Designing a nanobody against a DUF3168 domain-containing protein

The target was a DUF3168 domain-containing protein with the sequence: MRHPTAVVVSCLKKWFVGSEYEKVHVATKVPANIHGPVVRVDSAPPNRETPITDRTRIMLQAYGDDDQACVDLLAACLDGLEMAYRADLAVMAWETDTEPYNFPDPDRPGVVRWQAAGTLWTTLS

The starting nanobody, numbered sequentially rather than by an antibody scheme, was: QWQLVESGGGLVQAGGSLRLSCTASGFTLADYGSGWYRQTAGNEREWVAFINPGPGNRYADSVKGRFTISRDNAKNTVYLQMNSLKPEDTAVYYCAAVEWDEDDEDVSLTYYWGQGTPVTVSS

In silico complex, binder last:
Amino acid sequence: MRHPTAVVVSCLKKWFVGSEYEKVHVATKVPANIHGPVVRVDSAPPNRETPITDRTRIMLQAYGDDDQACVDLLAACLDGLEMAYRADLAVMAWETDTEPYNFPDPDRPGVVRWQAAGTLWTTLS
Amino acid sequence: QWQLVESGGGLVQAGGSLRLSCTASGFTLADYGSGWYRQTAGNEREWVAFINPGPGNRYADSVKGRFTISRDNAKNTVYLQMNSLKPEDTAVYYCAAVEWDEDDEDVSLTYYWGQGTPVTVSS
């Protein structure tokens, strides 16, 4: 049984294979030294909606070279999550809640970071 | 043992067409993501087109509208139909299959490559 952030990481990695984003680093933790584009997947705690389904707010943070690159990367992530139900049996649905917006990292001044957010519905079986 | 064998490359004039084929043995191609990459001398291999078990075929911007990827599961073969060829399409074309390992919290990717089929587009 995978945590919803692991489900999102798996779906995004698979979505990026055979695309211009193939080399993007997708993970739940940001490396200490950022070398190229990164998508960090974070979440609020899952909410159990039924005995076998969870609803989870997911936050996606893109680190990249410039504002437009981060926006485009996040848009590609959102596209992949909208299609994730076709690629992963655990995924029931995705709904984008917040489109990409500028989200500077106070611990990394001068690094471009943007955020998007949505809701992931998963089944336990 | 897993193998991918490309064929169909050759010499063609600009504006022409070629159809590349990649036949898998030792595994069922439809169970994996697969696609085409190309490489010119001194450069990194670049993605061209990809088909996965899920939705949607994908294409690099430089080939959209001209190239079409397809798969014949009965023949365990993936194809690249290349139309309206340009001299900049000249490269060695490689077939790849991608294996996902999802047993843990991270996804590990393993690429399997063919030997390549050269394509030359003359002006």
């Amino acid at each position: 049984m995978r945590h919803p952030t692991a489900v999102v990481v798996s779906c995004l990695k698979k979505w990026f294979v055979g695309s211009e984003y193939e080399k993007v680093h997708v993970a739940t933790k940001v490396p200490a030294n950022i070398h190229g584009p990164v998508v960090r997947v974070d979440s609020a705690p899952p909410n159990r909606e039924t005995p076998i389904t969870d609803r989870t707010r997911i936050m996606l943070q893109a680190y990249g070279d410039d504002d437009q690159a981060c926006v485009d990367l996040l848009a590609a992530c959102l596209d992949g999550l909208e299609m994730a139900y076709r690629a992963d049996l655990a995924v029931m649905a995705w709904e984008t809640d917040t489109e990409p917006y500028n989200f500077p990292d106070p611990d990394r001044p001068g690094v471009v970071r943007w955020q998007a957010a949505g809701t992931l519905w998963t089944t336990l079986s | 043992q897993w193998q991918l064998v490309e064929s169909g490359g050759g010499l063609v004039q600009a504006g022409g067409s070629l159809r590349l084929s990649c036949t898998a043995s030792g595994f069922t191609l439809a169970d994996y993501g697969s696609g085409w990459y190309r490489q010119t001398a001194g450069n990194e291999r670049e993605w061209v087109a990809f088909i996965n078990p899920g939705p949607g075929n994908r294409y690099a911007d430089s080939v959209k509208g001209r190239f079409t990827i397809s798969r014949d599961n009965a023949k365990n073969t993936v194809y690249l139909q290349m139309n309206s060829l340009k001299p900049e399409d000249t490269a060695v074309y490689y077939c790849a299959a991608v294996e996902w390992d999802e047993d843990d919290e991270d996804v590990s990717l393993t690429y399997y490559w063919g030997q390549g089929t050269p394509v030359t587009v003359s002006s």

Nothing was measured experimentally; all structures and effects on binding are computational predictions.

Trial 1 made two substitutions in the nanobody, N52F in CDR2 and W100Y in CDR3. N52 had no stable contact with the target, while W100 lay against target K14. The pair was expected to enhance affinity, and the variant became the working design. Y100 still met K14, F52 made no lasting contact, and binder R58 gained a hydrogen bond to the backbone of target G18. Neither substitution could be credited alone.

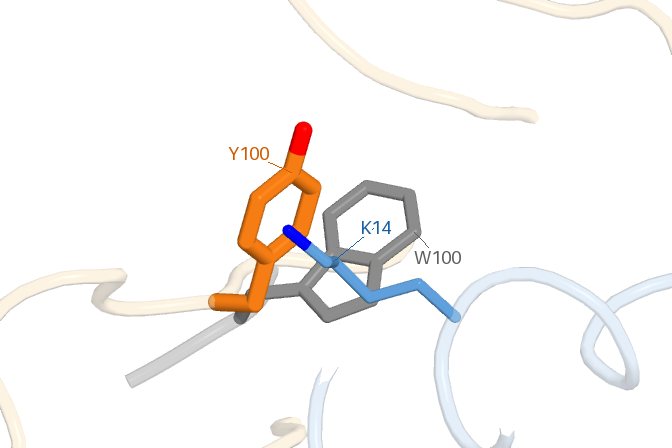
W100Y beside target K14, with the old side chain in gray, the new one in orange and the target residue in blue. Throughout, dashed lines are the polar contacts of just the one model drawn; some don't hold up in repeat predictions, and the text doesn't count them.

Trial 2 introduced G54F at a CDR2 glycine that had no regular partner on the target. Predicted affinity rose, and the substitution was kept. The new ring rested on target R86 and A87, and binder F52 now reached target W15. Covering the nonpolar parts of these helical residues probably supplied the benefit.

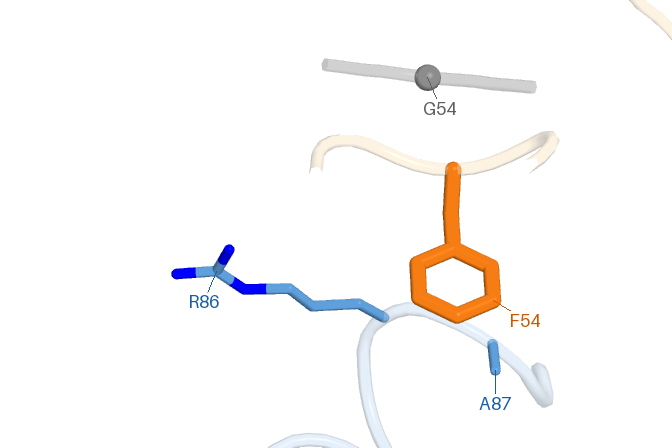
G54F with target R86 and A87.

Trial 3 restored tryptophan with Y100W, where the tyrosine now touched target K14 and V17. This was expected to reduce affinity, so Y100 stayed. Tryptophan touched the same residues, leaving the preference for tyrosine unexplained.

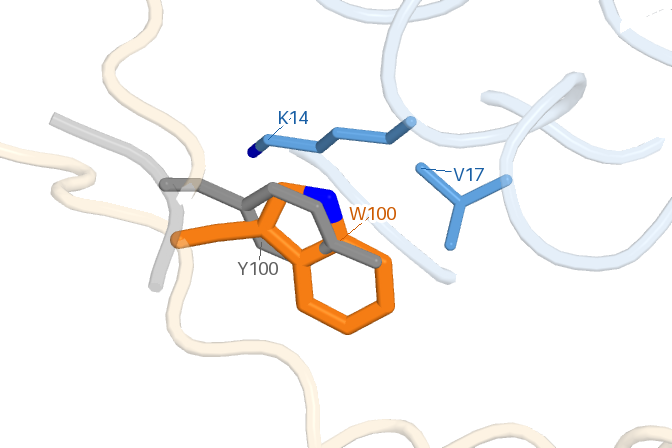
Y100W with target K14 and V17.

Trial 4 combined L109Q and Y111H in CDR3. L109 had leaned on target V17, and Y111 had both packed against and hydrogen-bonded to target E22. Expected affinity fell, and the pair was dropped. Q109 only grazed target K13 and V17, while H111 kept the hydrogen bond but not the packing. Lost nonpolar contact was a plausible cause, although bonds to the target backbone also shifted elsewhere.

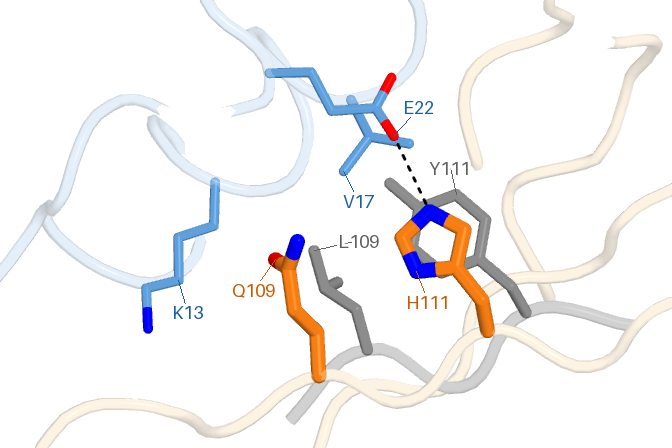
L109Q and Y111H near target K13, V17 and E22.

Trial 5 paired F54D with R58N in CDR2. F54 had covered target R86 and A87, while R58 had lain against target W15 and hydrogen-bonded to the backbone of W15, V17 and G18. The substitutions were expected to reduce affinity greatly and were discarded. The complex could not be modelled reliably, so the new contacts were unknown. Aspartate presumably replaced the ring poorly, and asparagine lacks arginine's reach, but their effects could not be separated.

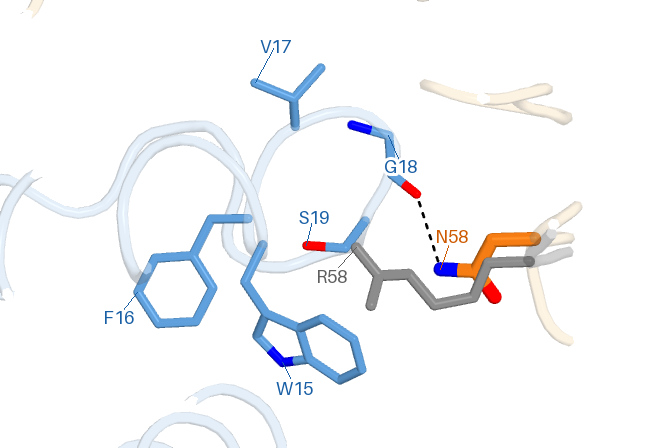
R58N beside the target segment from W15 to S19.

Trial 6 tested Y111I, replacing the tyrosine that engaged target E22. A large loss of affinity was predicted, and Y111 was retained. Isoleucine scarcely reached E22. Although binder L109 gained contact with target K13, binder D106 lost its salt bridge to that lysine, and hydrogen bonds to target S10 and V17 disappeared. The aromatic ring may therefore have helped to seat the wider interface.

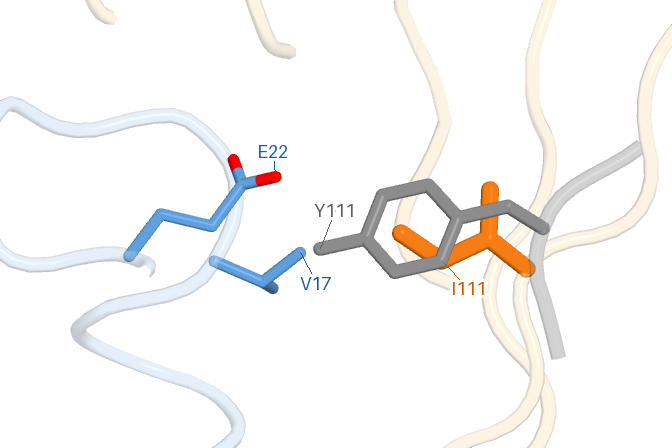
Y111I with target V17 and E22.

Trial 7 joined F54L, at the ring lying on target R86 and A87, with D104R, at a CDR3 aspartate that brushed target R2 and A6. Together they were expected to reduce affinity sharply, and neither was kept. L54 touched only R86, and R104 found no stable partner. Binder F52 also lost target W15, and binder R58 lost its bond to target G18.

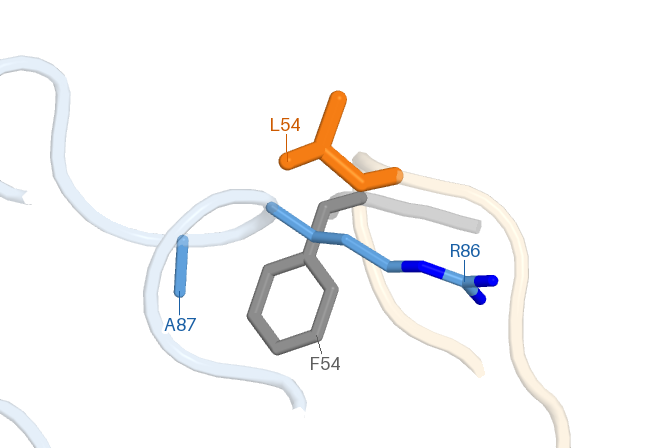
F54L with target R86 and A87, in the variant also carrying D104R.

Trial 8 made F54L alone, again removing the ring from target R86 and A87. Predicted affinity dropped steeply, leaving the working design unchanged. The same contacts with target A87, W15 and G18 were lost, so the leucine was enough to cause a large setback. Hydrophobicity alone apparently could not replace a broad, flat ring.

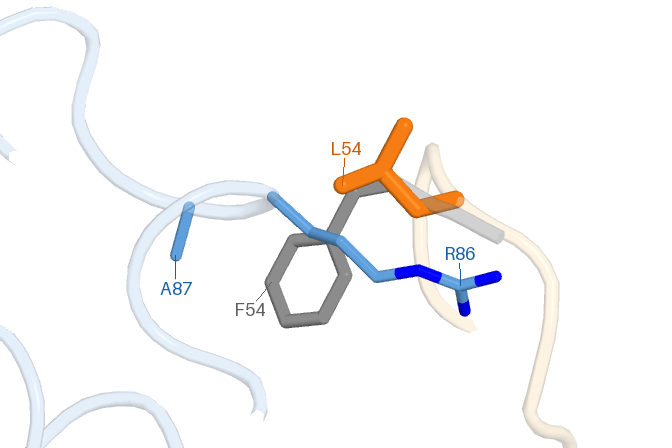
F54L as a single substitution, with target R86 and A87.

Trial 9 introduced G56Y and D104E. G56 in CDR2 had made no consistent contact, and D104 had only skimmed target R2 and A6. This pair was expected to enhance affinity and entered the working design. Y56 settled against target W15 and M83, and binder F54 also reached M83. E104 touched target M1 and hydrogen-bonded to its backbone. The fuller hydrophobic patch, the longer acidic side chain or both could have been responsible.

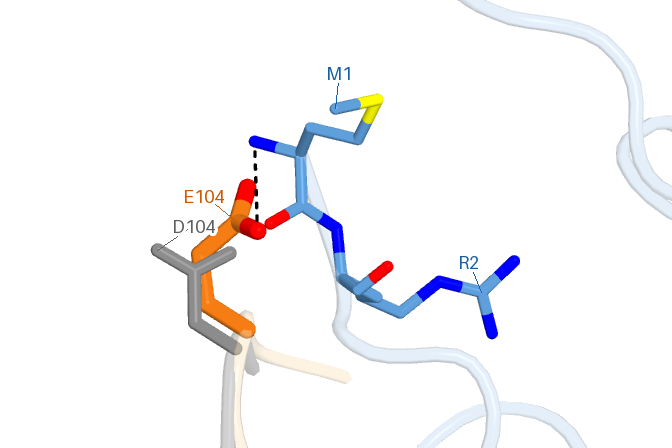
D104E near target M1 and R2.

Trial 10 combined Y56F and R58I. Y56 had covered target W15 and M83, and R58 had bonded to the target backbone at W15, V17 and G18. Affinity was expected to be much reduced, so both were set aside. No dependable binding arrangement emerged. Isoleucine's inability to form side-chain hydrogen bonds seemed the likelier cause, though the missing tyrosine hydroxyl could have contributed.

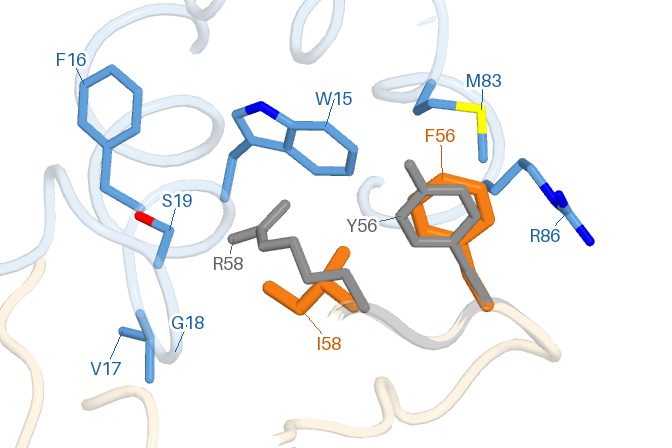
Y56F and R58I overlaid on the earlier design's pose, with target W15 to S19, M83 and R86.

Trial 11 made N57I, at a CDR2 position without persistent target contact, and D103T, at a CDR3 position just within reach of target R2. Expected affinity was essentially unchanged, and the pair was not adopted. I57 remained uninvolved and T103 still only grazed R2, suggesting that both positions were peripheral.

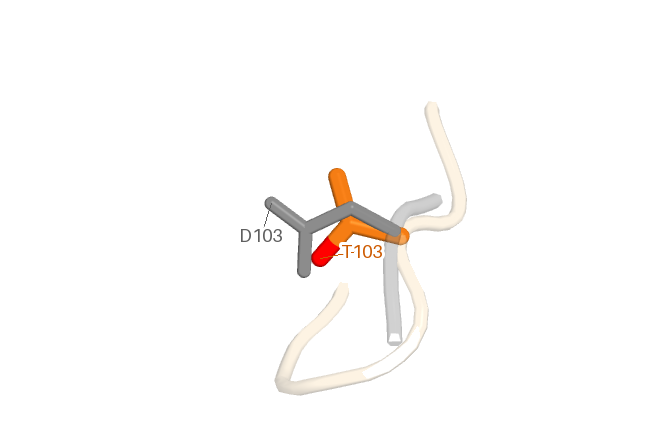
D103T, with no target residue near enough to be shown.

Trial 12 tried R58V with E104D. R58 had bonded to the backbone of target W15, V17 and G18, and E104 to that of target M1. The variant was expected to reduce affinity severely and was rejected. The nanobody was modelled in a different orientation, with V58 against target A44 and D104 lacking a stable contact. Losing the backbone bonds may have unseated it.

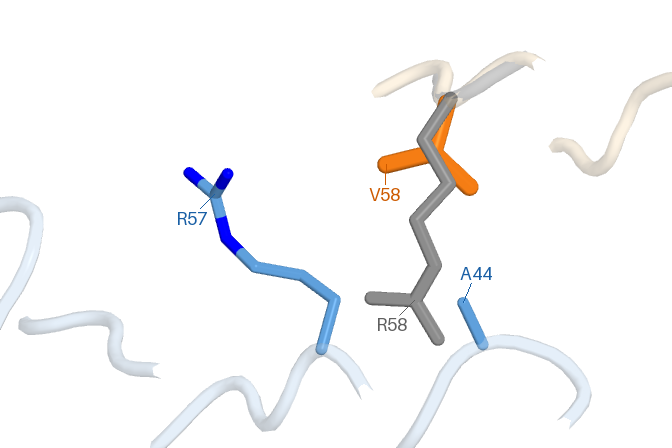
R58V with target A44 and R57, the old binder overlaid on the new pose.

Trial 13 tested L109Y, at a leucine that by now only lightly touched target K13 and V17. The prediction was for reduced affinity, so leucine remained. Tyrosine packed against both residues and hydrogen-bonded to the K13 backbone, but binder Y111 lost its packing against target E22. The larger side chain may have gained contacts at its neighbour's expense.

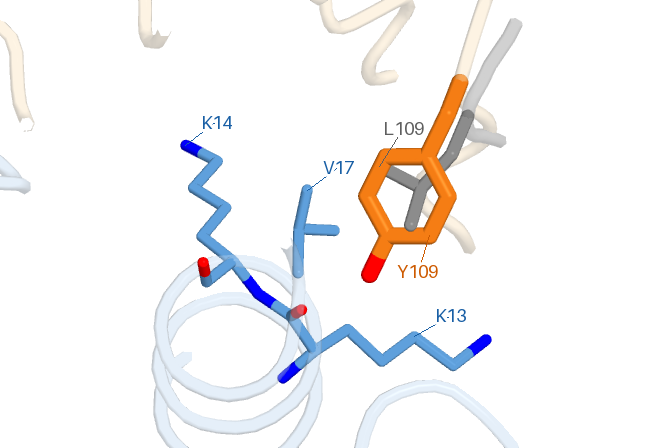
L109Y with target K13, K14 and V17.

Trial 14 paired S34M with Y111F. S34 in CDR1 had no settled target contact, whereas Y111 lay against target V17 and E22 and hydrogen-bonded to E22. The pair was expected to leave affinity about the same and was not carried forward. M34 gained no contact, and F111 kept only V17. The ring thus seemed more important than its hydroxyl, unless S34M masked a loss.

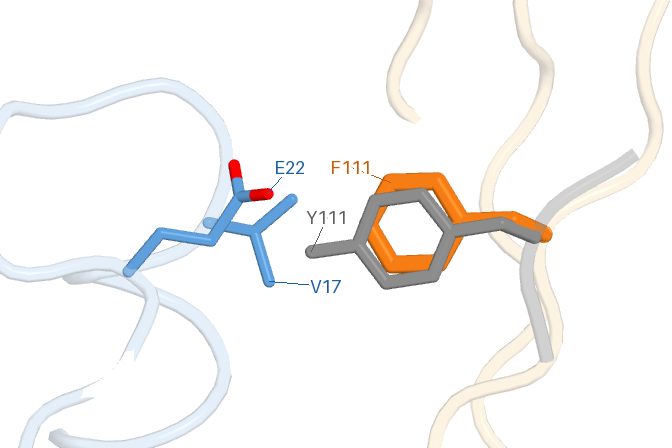
Y111F with target V17 and E22.

Trial 15 introduced Y56M and R58M, replacing the tyrosine on target W15 and M83 and the arginine bonded to the backbone of target W15, V17 and G18. A large reduction in affinity was expected, and the working design stood. The variant could not be placed on the target with confidence. Methionine is long, but it probably could not reproduce the ring's packing or arginine's hydrogen bonds.

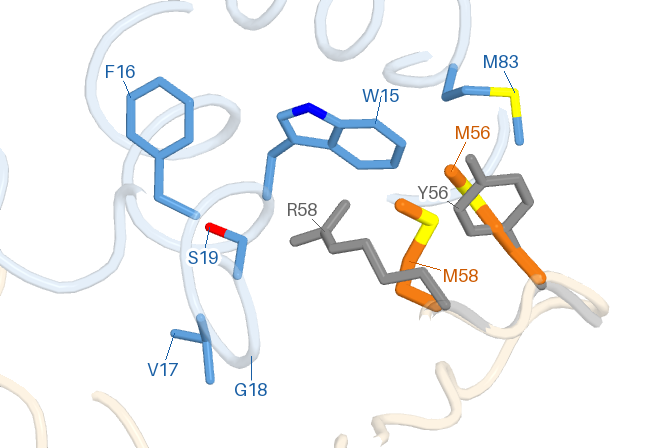
Y56M and R58M overlaid on the earlier design's pose, with target W15 to S19 and M83.

The best design was the one reached in trial 9, carrying N52F, G54F, G56Y, W100Y and D104E. Its interface was modelled with confidence, and together the substitutions were expected to enhance affinity greatly over the start. Its sequence was: QWQLVESGGGLVQAGGSLRLSCTASGFTLADYGSGWYRQTAGNEREWVAFIFPFPYNRYADSVKGRFTISRDNAKNTVYLQMNSLKPEDTAVYYCAAVEYDEDEEDVSLTYYWGQGTPVTVSS

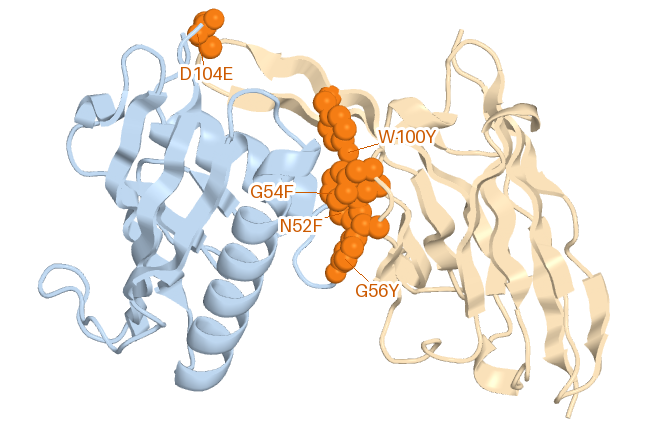
The final complex, with the target in pale blue, the binder in pale orange and the side chains that differ from the start as orange spheres.

Overall, the predictions favored aromatic side chains at binder positions 52, 54 and 56, covering target W15, M83, R86 and A87, with the clearest evidence for F54. They also favored R58 as a hydrogen-bond donor to the target backbone. Every variant lacking it fared far worse, although each carried a second substitution. In CDR3 they favored tyrosine over tryptophan at 100, leucine over tyrosine at 109, and a six-membered aromatic ring at 111.

Around this core, binder E102 and D106 formed salt bridges with the target's basic R2, K13 and K14, and binder E104 reached target M1. Binder Y37, E44, W47 and F50 met the target loop from V17 to K23. Of these surrounding positions only 104 was varied, and never alone. The predictions argued against giving up the ring at 54 or 111, replacing R58, or adding bulk at 109 merely to gain contacts.